User: How does this nanobody sit on its target, a DUF6881 domain-containing protein?

Target: MAIQYYRRRWTESRGDEFSSWGPATYYFEVGDDGWPTRQIEIYDSGPTLRYGPGHEEDVFGLSAQARLDQLEDWQPWAISKAEFEQAWQDMH

Starting design: QWQLVESGGGLVQAGGSLRLSCTASGFRFRYLNLGWYRQTAGNEREWVALIGRGGSTEYADSVKGRFTISRDNAKNTVYLQMNSLKPEDTAVYYCTAEYASGGPLSVLYWGQGTPVTVSS

In silico complex, binder last:
């Protein structure tokens, strides 16, 4: 199974002390085992957070603790590697 | 494998108190938002209380001033202190957990439930 990439808009707030950051756009790089390997969270009224090898948690949270392939069909949100890499490299 | 295990339910007279506990395993507990729901027979589950990873709390109007949610991260445990209990508080109480981050991958996890009966 190839590495897959996704972008998904998420309109629910976090539900913690950072709920004022509002909705966010999420990006995921997903390994062939279904687990996210890199993750970007771009909050409308908050920071951009990146998680990946060597930085899997911080004071704001952690990388996703679920496999994408066990939750639902993510194909509607599939993107190219190039789009993911552009978002990963962007400064916010 | 994750688990959420509730305890502390039982039979109590109206006006009495109970303390529910829920111990979580298989989670990164300090990153969880934790909560309680309750369900009476034939009805949908009703939200009761939430405690965020940072300690902020929220309550359903029907329990404000009577119930207190708290957490102990060292014990991986969330509590619901229920005071001034009324017969209408009779329900099965469910512990819930959800990671505060992860957005569309943040799944709401449910315990098996602990029954509470408040006699008049």
């Amino acid at each position: 199974m190839a590495i897959q990439y996704y972008r998904r808009r998420w309109t629910e707030s976090r539900g913690d002390e950072f709920s004022s950051w509002g909705p966010a756009t999420y990006y995921f790089e997903v390994g062939d085992d279904g687990w996210p390997t890199r993750q970007i969270e771009i909050y409308d009224s908050g920071p951009t957070l990146r998680y990946g090898p060597g930085h899997e948690e911080d004071v704001f949270g952690l990388s996703a603790q679920a496999r994408l392939d066990q939750l639902e069909d993510w194909q509607p949100w599939a993107i190219s590697k190039a789009e993911f890499e552009q978002a990963w490299q962007d400064m916010h | 494998q994750w688990q959420l295990v509730e305890s502390g339910g039982g039979l109590v007279q109206a006006g009495g108190s109970l303390r529910l506990s829920c111990t979580a395993s298989g989670f990164r507990f300090r990153y969880l938002n934790l909560g309680w729901y309750r369900q009476t027979a034939g009805n949908e589950r009703e939200w009761v209380a939430l405690i965020g990873r940072g300690g902020s709390t929220e309550y359903a109007d029907s329990v404000k001033g009577r119930f207190t949610i708290s957490r102990d991260n060292a014990k991986n445990t969330v509590y619901l202190q229920m005071n001034s209990l009324k017969p209408e508080d009779t329900a099965v109480y469910y512990c819930t957990a959800e990671y505060a981050s992860g957005g569309p991958l943040s799944v709401l996890y449910w315990g098996q439930g602990t029954p509470v009966t408040v006699s008049s």

Expert: All structures and effects here come from computation, not from experiment. Numbering runs sequentially along each chain, without an antibody scheme.

In the binder's CDR3 loop, P104 and L105 lie against a largely aromatic and aliphatic patch that includes target W10, Y26, F28, L68 and W74. In CDR1, R28 and R30 form salt bridges with target E57, while CDR2 sits beside target R14, D16 and E17. This is our initial working design.

User: Binder R28 pairs with target E57 and touches L62, while P104 rests on target R8, W10, Y26 and W74. Would a variant with R28K and P104L be preferred over the working design?

Expert: No, the working design is predicted to bind better. The variant has no reliable pose, so its contacts are unknown, and neither substitution can be singled out.

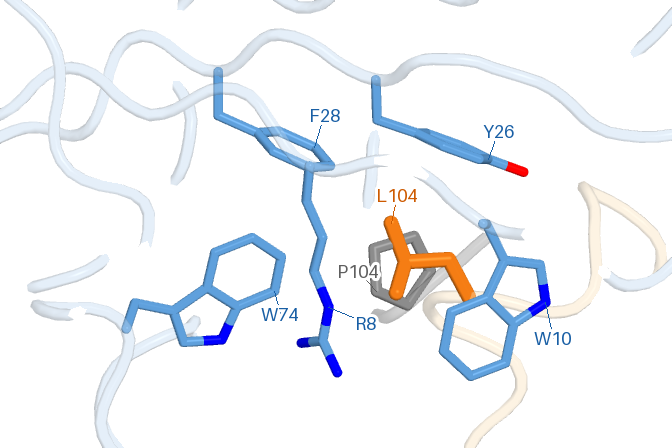
P104L with target R8, W10, Y26, F28 and W74, showing the old side chain in gray, the new in orange and target residues in blue. Throughout, dashed lines are the polar contacts of just the one model drawn; only those that persist from model to model count as bonds in the text.

User: Does P104Y alone, replacing that same proline, make this a better binder?

Expert: No, a worse one in the prediction, with no dependable placement. Proline's compact ring may suit the target's aromatics, or its rigidity may shape CDR3.

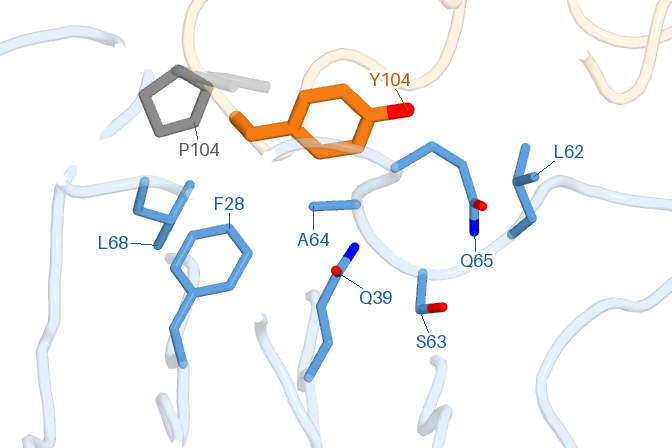
P104Y with target F28, Q39, L62, S63, A64, Q65 and L68.

User: Binder Y99 lies against target L62 and Q65, and S101 hydrogen-bonds to that leucine's backbone. With Y99R and S101I, does the binder hold on more tightly?

Expert: Seemingly not; its predicted grip loosens. No clear pose emerges. Losing either the aromatic ring or the small polar side chain could be responsible.

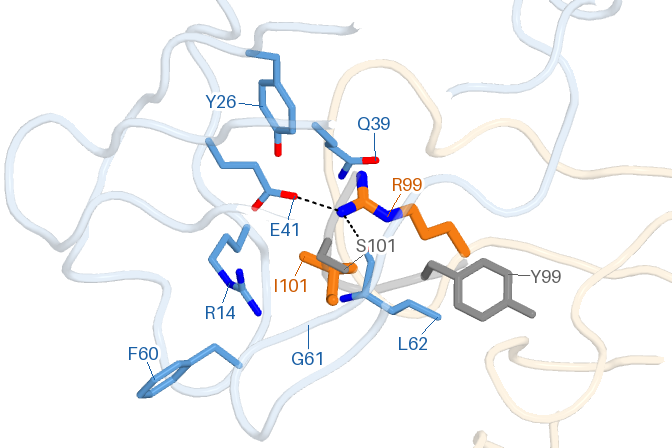
S101I and Y99R with target R14, Y26, Q39, E41, F60, G61 and L62.

User: Binder Y31 hydrogen-bonds to target E57 and touches G61 and L62, while A100 meets target D16. Is the binder improved by Y31N and A100Y?

Expert: It appears not; modelled binding worsens. The placement is uncertain, but asparagine may cover too little surface, or tyrosine may crowd the alanine's site.

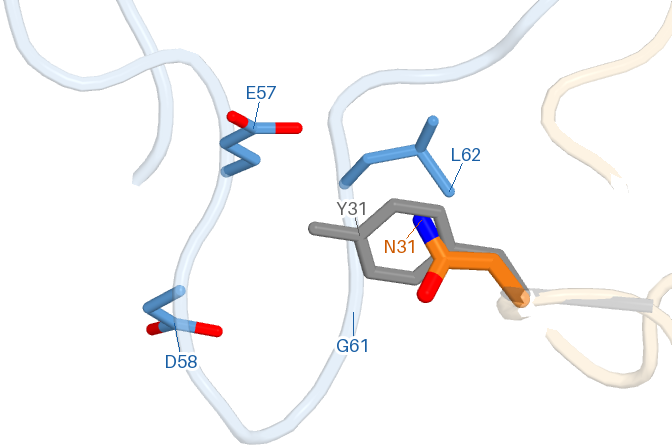
Y31N, laid onto the earlier pose, with target E57, D58, G61 and L62.

User: Binder L105 nestles among target F28, A64, L68 and W74, and Y99 meets target L62 and Q65. Do Y99W and L105I strengthen or weaken the complex?

Expert: They are predicted to weaken it, leaving no trustworthy pose. Both substitutions keep the side chain's general character, so exact shape may matter at one or both sites.

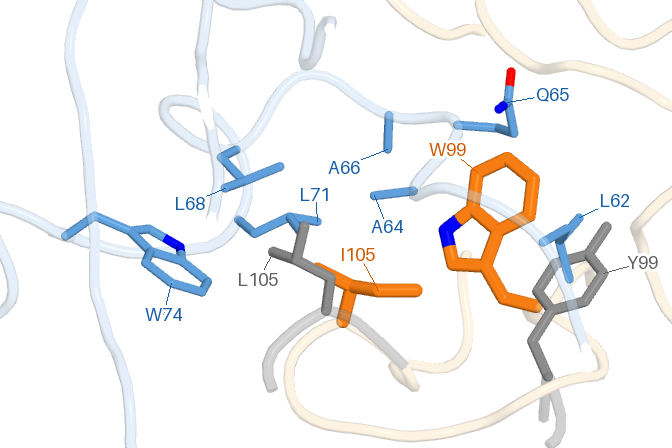
L105I and Y99W with target L62, A64, Q65, A66, L68, L71 and W74.

User: Binder G103 hydrogen-bonds through its backbone to target Y26, and Y31 bonds to target E57. Would a variant with Y31L and G103Y be preferred?

Expert: No, the working design is expected to bind better. The variant's position is unresolved. Perhaps the ring at 31 is missed, or CDR3 needs glycine's small size and backbone freedom.

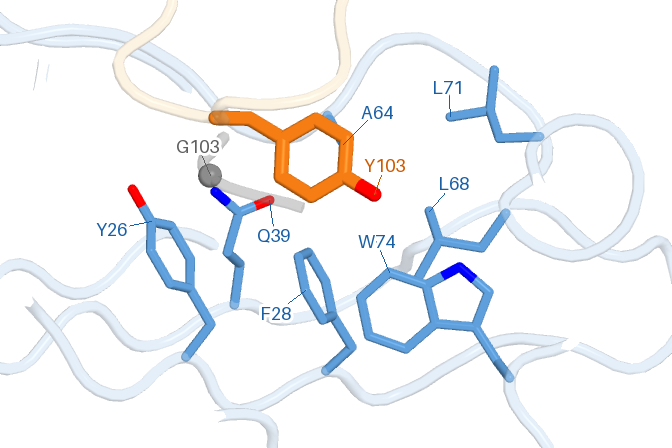
G103Y with target Y26, F28, Q39, A64, L68, L71 and W74.

User: Do Y99L and P104Y, replacing the tyrosine on target L62 and Q65 and the proline on the aromatic patch, make a better binder?

Expert: No, a worse one as modelled, without a convincing pose. P104Y already loses alone, and Y99L does not rescue it.

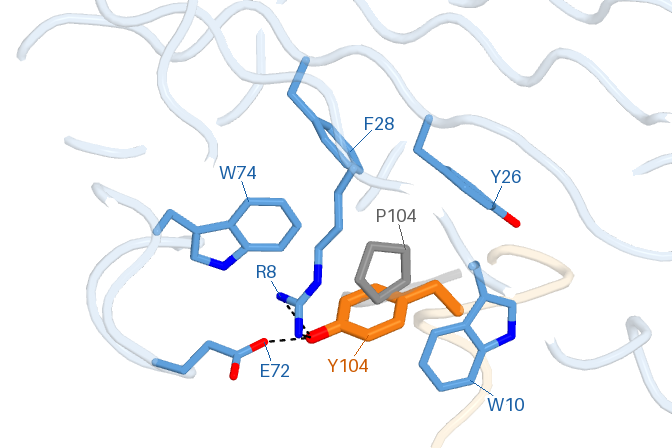
P104Y with target R8, W10, Y26, F28, E72 and W74.

User: Binder G54 makes a backbone hydrogen bond to target E17. Does the G54D variant hold on more tightly?

Expert: Seemingly yes, by prediction, and G54D enters the working design. The aspartate rests against target E17 in place of the hydrogen bond. Neighbouring negative charges normally repel, so the contacts do not explain this gain.

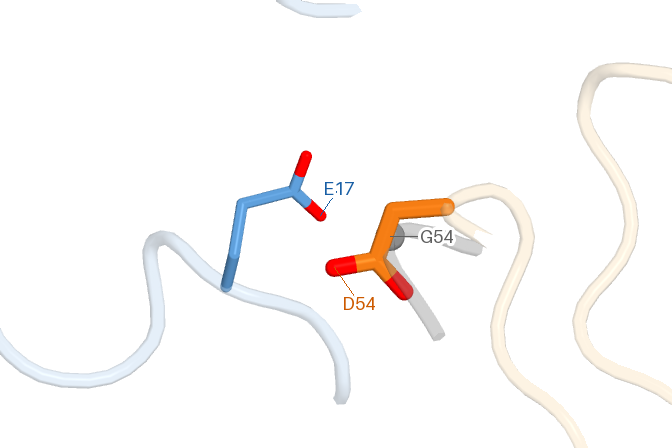
G54D with target E17.

User: Binder P104 now also touches target F28 in the aromatic patch, and L105 also reaches target L71. Is the binder improved by P104I and L105Y?

Expert: It appears not; predicted binding worsens greatly. No reliable pose remains. Both replacements offer plenty of nonpolar surface, suggesting that hydrophobicity alone does not satisfy this patch.

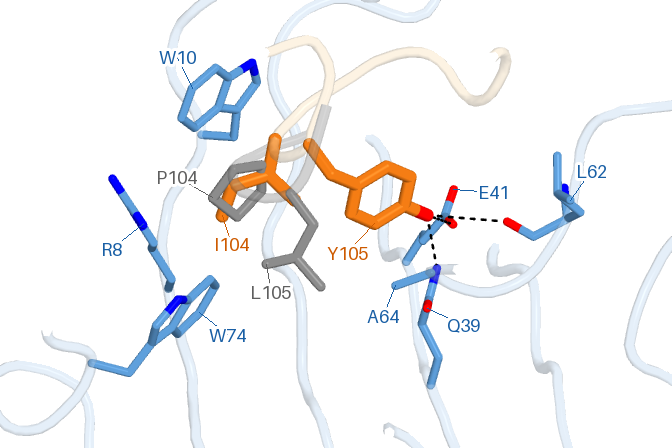
L105Y and P104I with target R8, W10, Q39, E41, L62, A64 and W74.

User: Binder Y99 currently leans on target Q65, and A100 on target D16. Do Y99S and A100K strengthen or weaken the complex?

Expert: They weaken the modelled complex. Lysine could in principle pair with target D16, but no dependable pose supports that. Its length, or the missing ring at 99, may be the cost.

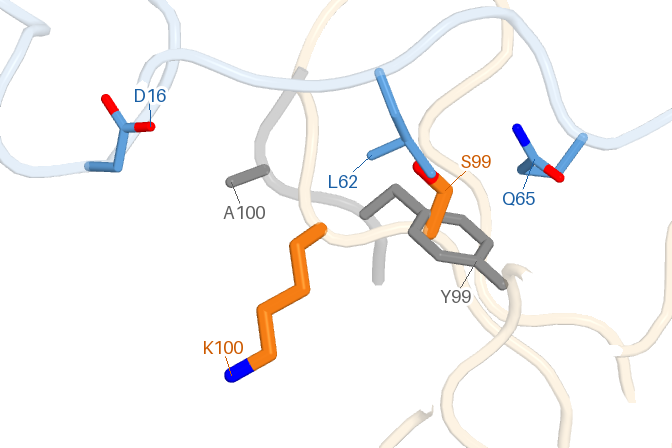
Y99S and A100K with target D16, L62 and Q65.

User: Binder R53 hydrogen-bonds to the backbone of target F60 but sits near the like-charged target R14. Would the R53S variant be preferred?

Expert: No, the working design is computed to bind better. The variant cannot be placed with confidence. Serine presumably gives up arginine's contact without supplying enough in return.

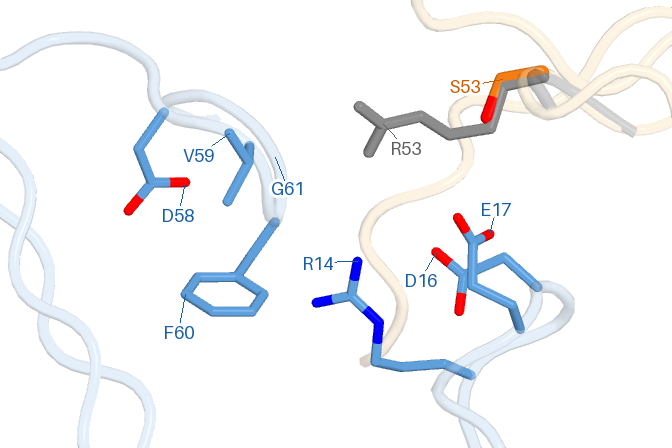
R53S, laid onto the earlier pose, with target R14, D16, E17 and D58 to G61.

User: Binder P104 and L105 both contact target F28 and W74. Do P104N and L105I make a better binder?

Expert: No, the prediction is a far worse one, with no settled pose. Polar asparagine may suit the aromatics poorly, and isoleucine branches closer to the backbone than leucine, which could spoil the fit.

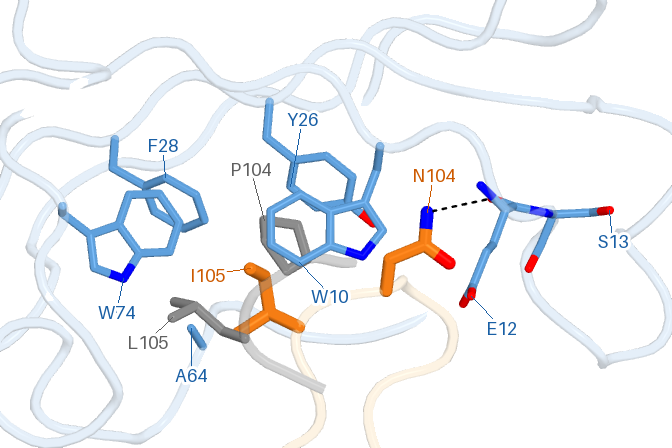
L105I and P104N with target W10, E12, S13, Y26, F28, A64 and W74.

User: Binder S101 now only grazes target R14, G61 and L62. Does the S101M variant hold on more tightly?

Expert: Seemingly not; its modelled grip loosens. Methionine reaches target A64, but the binder shifts. Its R28 trades target E57 and L62 for Q65, its Y31 leaves target G61, and its R53 gains a salt bridge to target E57. The new contacts apparently fail to repay the disruption of CDR1.

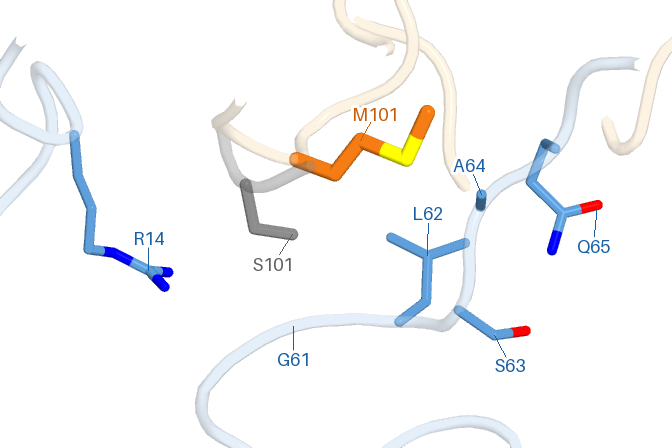
S101M with target R14 and G61 to Q65.

User: Is the binder improved by R53L and S101G, replacing the arginine bonded to target F60 and that lightly engaged serine?

Expert: It appears not; computed binding worsens. The pose is uncertain, but leucine's side chain cannot hydrogen-bond, and glycine may slacken CDR3.

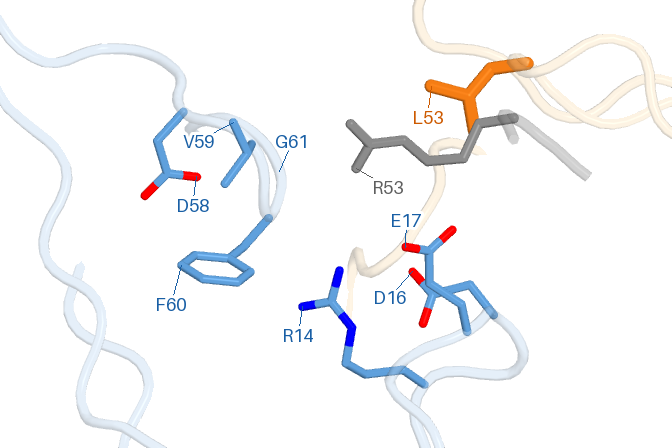
R53L with target R14, D16, E17 and D58 to G61.

User: Binder R30 forms a salt bridge with target E57, and A100 touches target D16. Do R30P and A100W strengthen or weaken the complex?

Expert: They are predicted to weaken it greatly, and no credible pose emerges. Proline removes a charge and restricts the backbone, while tryptophan adds considerable bulk. Either could be responsible.

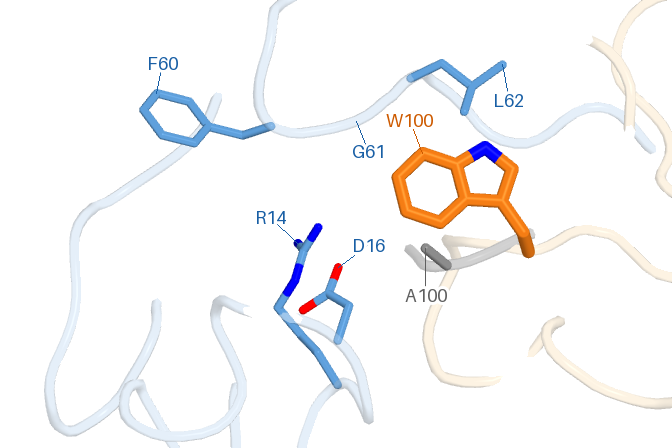
A100W with target R14, D16, F60, G61 and L62.

User: Binder G102 just brushes target Y26, while R53 bonds to target F60 near R14. Would a variant with R53T and G102L be preferred?

Expert: Yes, it is predicted to bind better, and both substitutions join the working design. L102 settles against target L62, A64 and Q65, T53 only skims target D16 and E17, and the backbone of binder S101 gains a hydrogen bond to target Y26. Added nonpolar packing and less repulsion from target R14 are plausible reasons, though this trial cannot separate them.

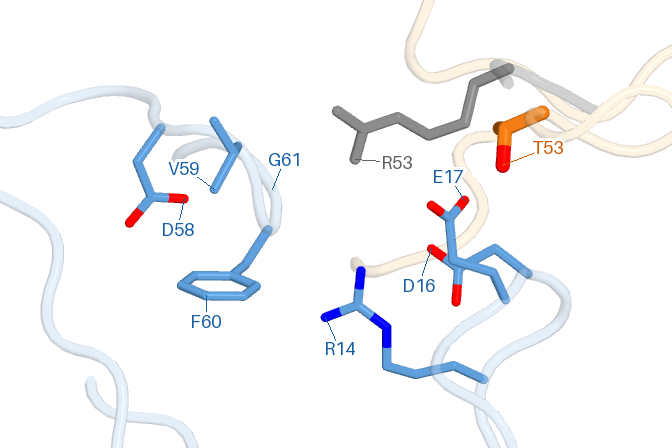
R53T with target R14, D16, E17 and D58 to G61.

User: Here binder Y99 rests on target L62 and Q65, and G103 lightly touches target W10 and Y26. Do Y99V and G103P make a better binder?

Expert: No, a far worse one by prediction, lacking a reliable pose. Valine has less reach than tyrosine, and proline may forbid a loop shape that glycine allows.

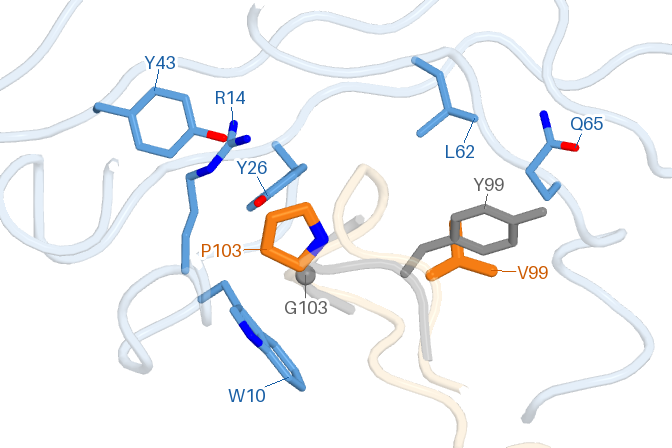
Y99V and G103P, laid onto the earlier pose, with target W10, R14, Y26, Y43, L62 and Q65.

User: Binder T53 skims target D16 and E17, and V107 contacts target L71. With T53R and V107M, does the binder hold on more tightly?

Expert: Seemingly not; its predicted grip loosens sharply, and its placement is unresolved. Earlier designs accommodate arginine at 53, so it may fit less well once L102 is present, or methionine may be the problem.

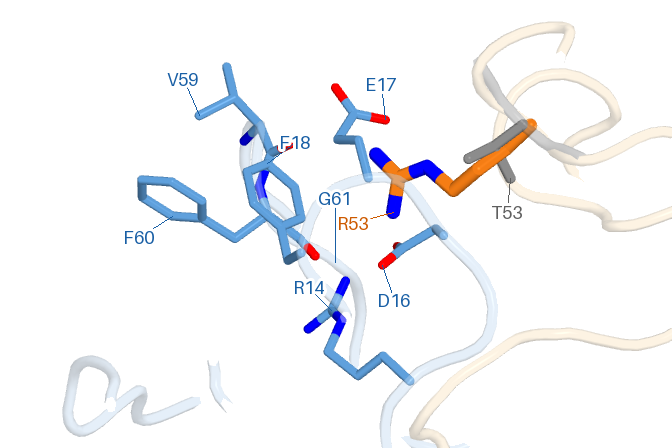
T53R, laid onto the earlier pose, with target R14, D16, E17, F18 and V59 to G61.

User: Binder Y31 now hydrogen-bonds to target E57 and the D58 backbone, and lies on target G61 and L62. Binder E98 makes no consistent contact. Is the binder improved by Y31F and E98K?

Expert: It appears so in the prediction, and both are kept. F31 lies against target E57, G61 and L62, suggesting that the hydroxyl is dispensable. K98 makes no consistent contact either, though its charge might suit this acidic target.

Elsewhere, binder R30 gains a salt bridge to target E57, A100 meets target G15, and the hydrogen bond to target Y26 passes from binder S101 to G103. Binder D54 and L102 lose their packing against target E17 and Q65, respectively. Neither substitution can take sole credit.

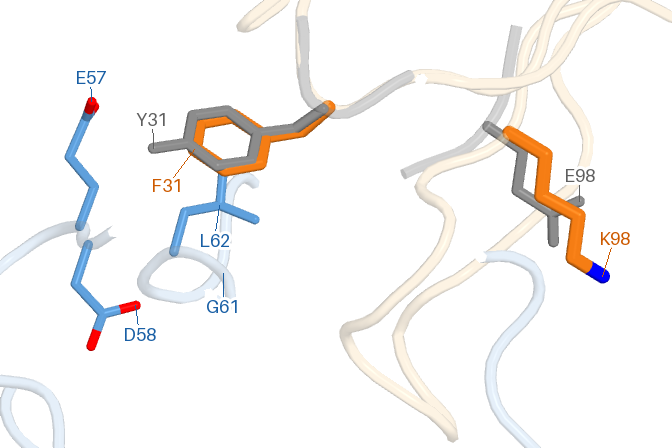
Y31F and E98K with target E57, D58, G61 and L62.

User: Which design is best overall?

Expert: The one carrying Y31F, R53T, G54D, E98K and G102L. It is predicted to bind far better than the start, with moderate confidence in its modelled interface.

Final design: QWQLVESGGGLVQAGGSLRLSCTASGFRFRFLNLGWYRQTAGNEREWVALIGTDGSTEYADSVKGRFTISRDNAKNTVYLQMNSLKPEDTAVYYCTAKYASLGPLSVLYWGQGTPVTVSS

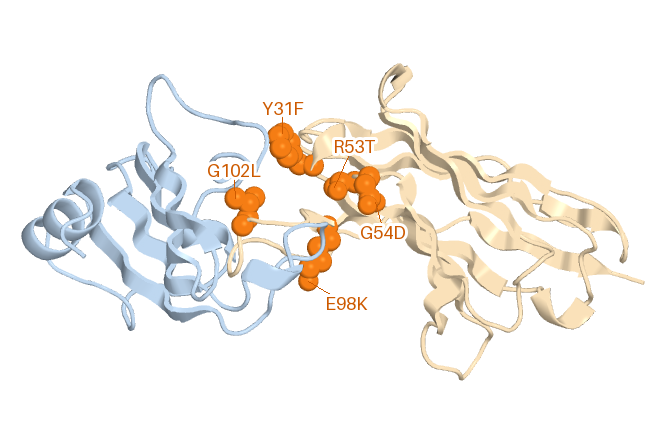
The whole final complex, with the target pale blue, the binder pale orange and side chains that differ from the start as orange spheres.

User: What does this target want from a binder?

Expert: The predictions favor a closely fitted CDR3: proline at 104 and leucine at 105 on the patch around target W10, Y26, F28 and W74, with leucine at 102 against target L62 and A64. They favor keeping tyrosine at 99 and small residues at 100 and 103, whose backbones hydrogen-bond to target G15 and Y26. In CDR1, they favor arginines at 28 and 30 for target E57, an aromatic ring at 31 over target G61 and L62, and retain N33 bonded to the backbone of target G15. Binder T53, D54 and K98 belong to the preferred combination, though their contacts explain little.

The clearest substitutions to avoid, each unfavorable alone, are P104Y, S101M and R53S. Adding bulk at 100 or 103, or replacing Y99 or L105, also looks unpromising, although that evidence comes only from paired substitutions.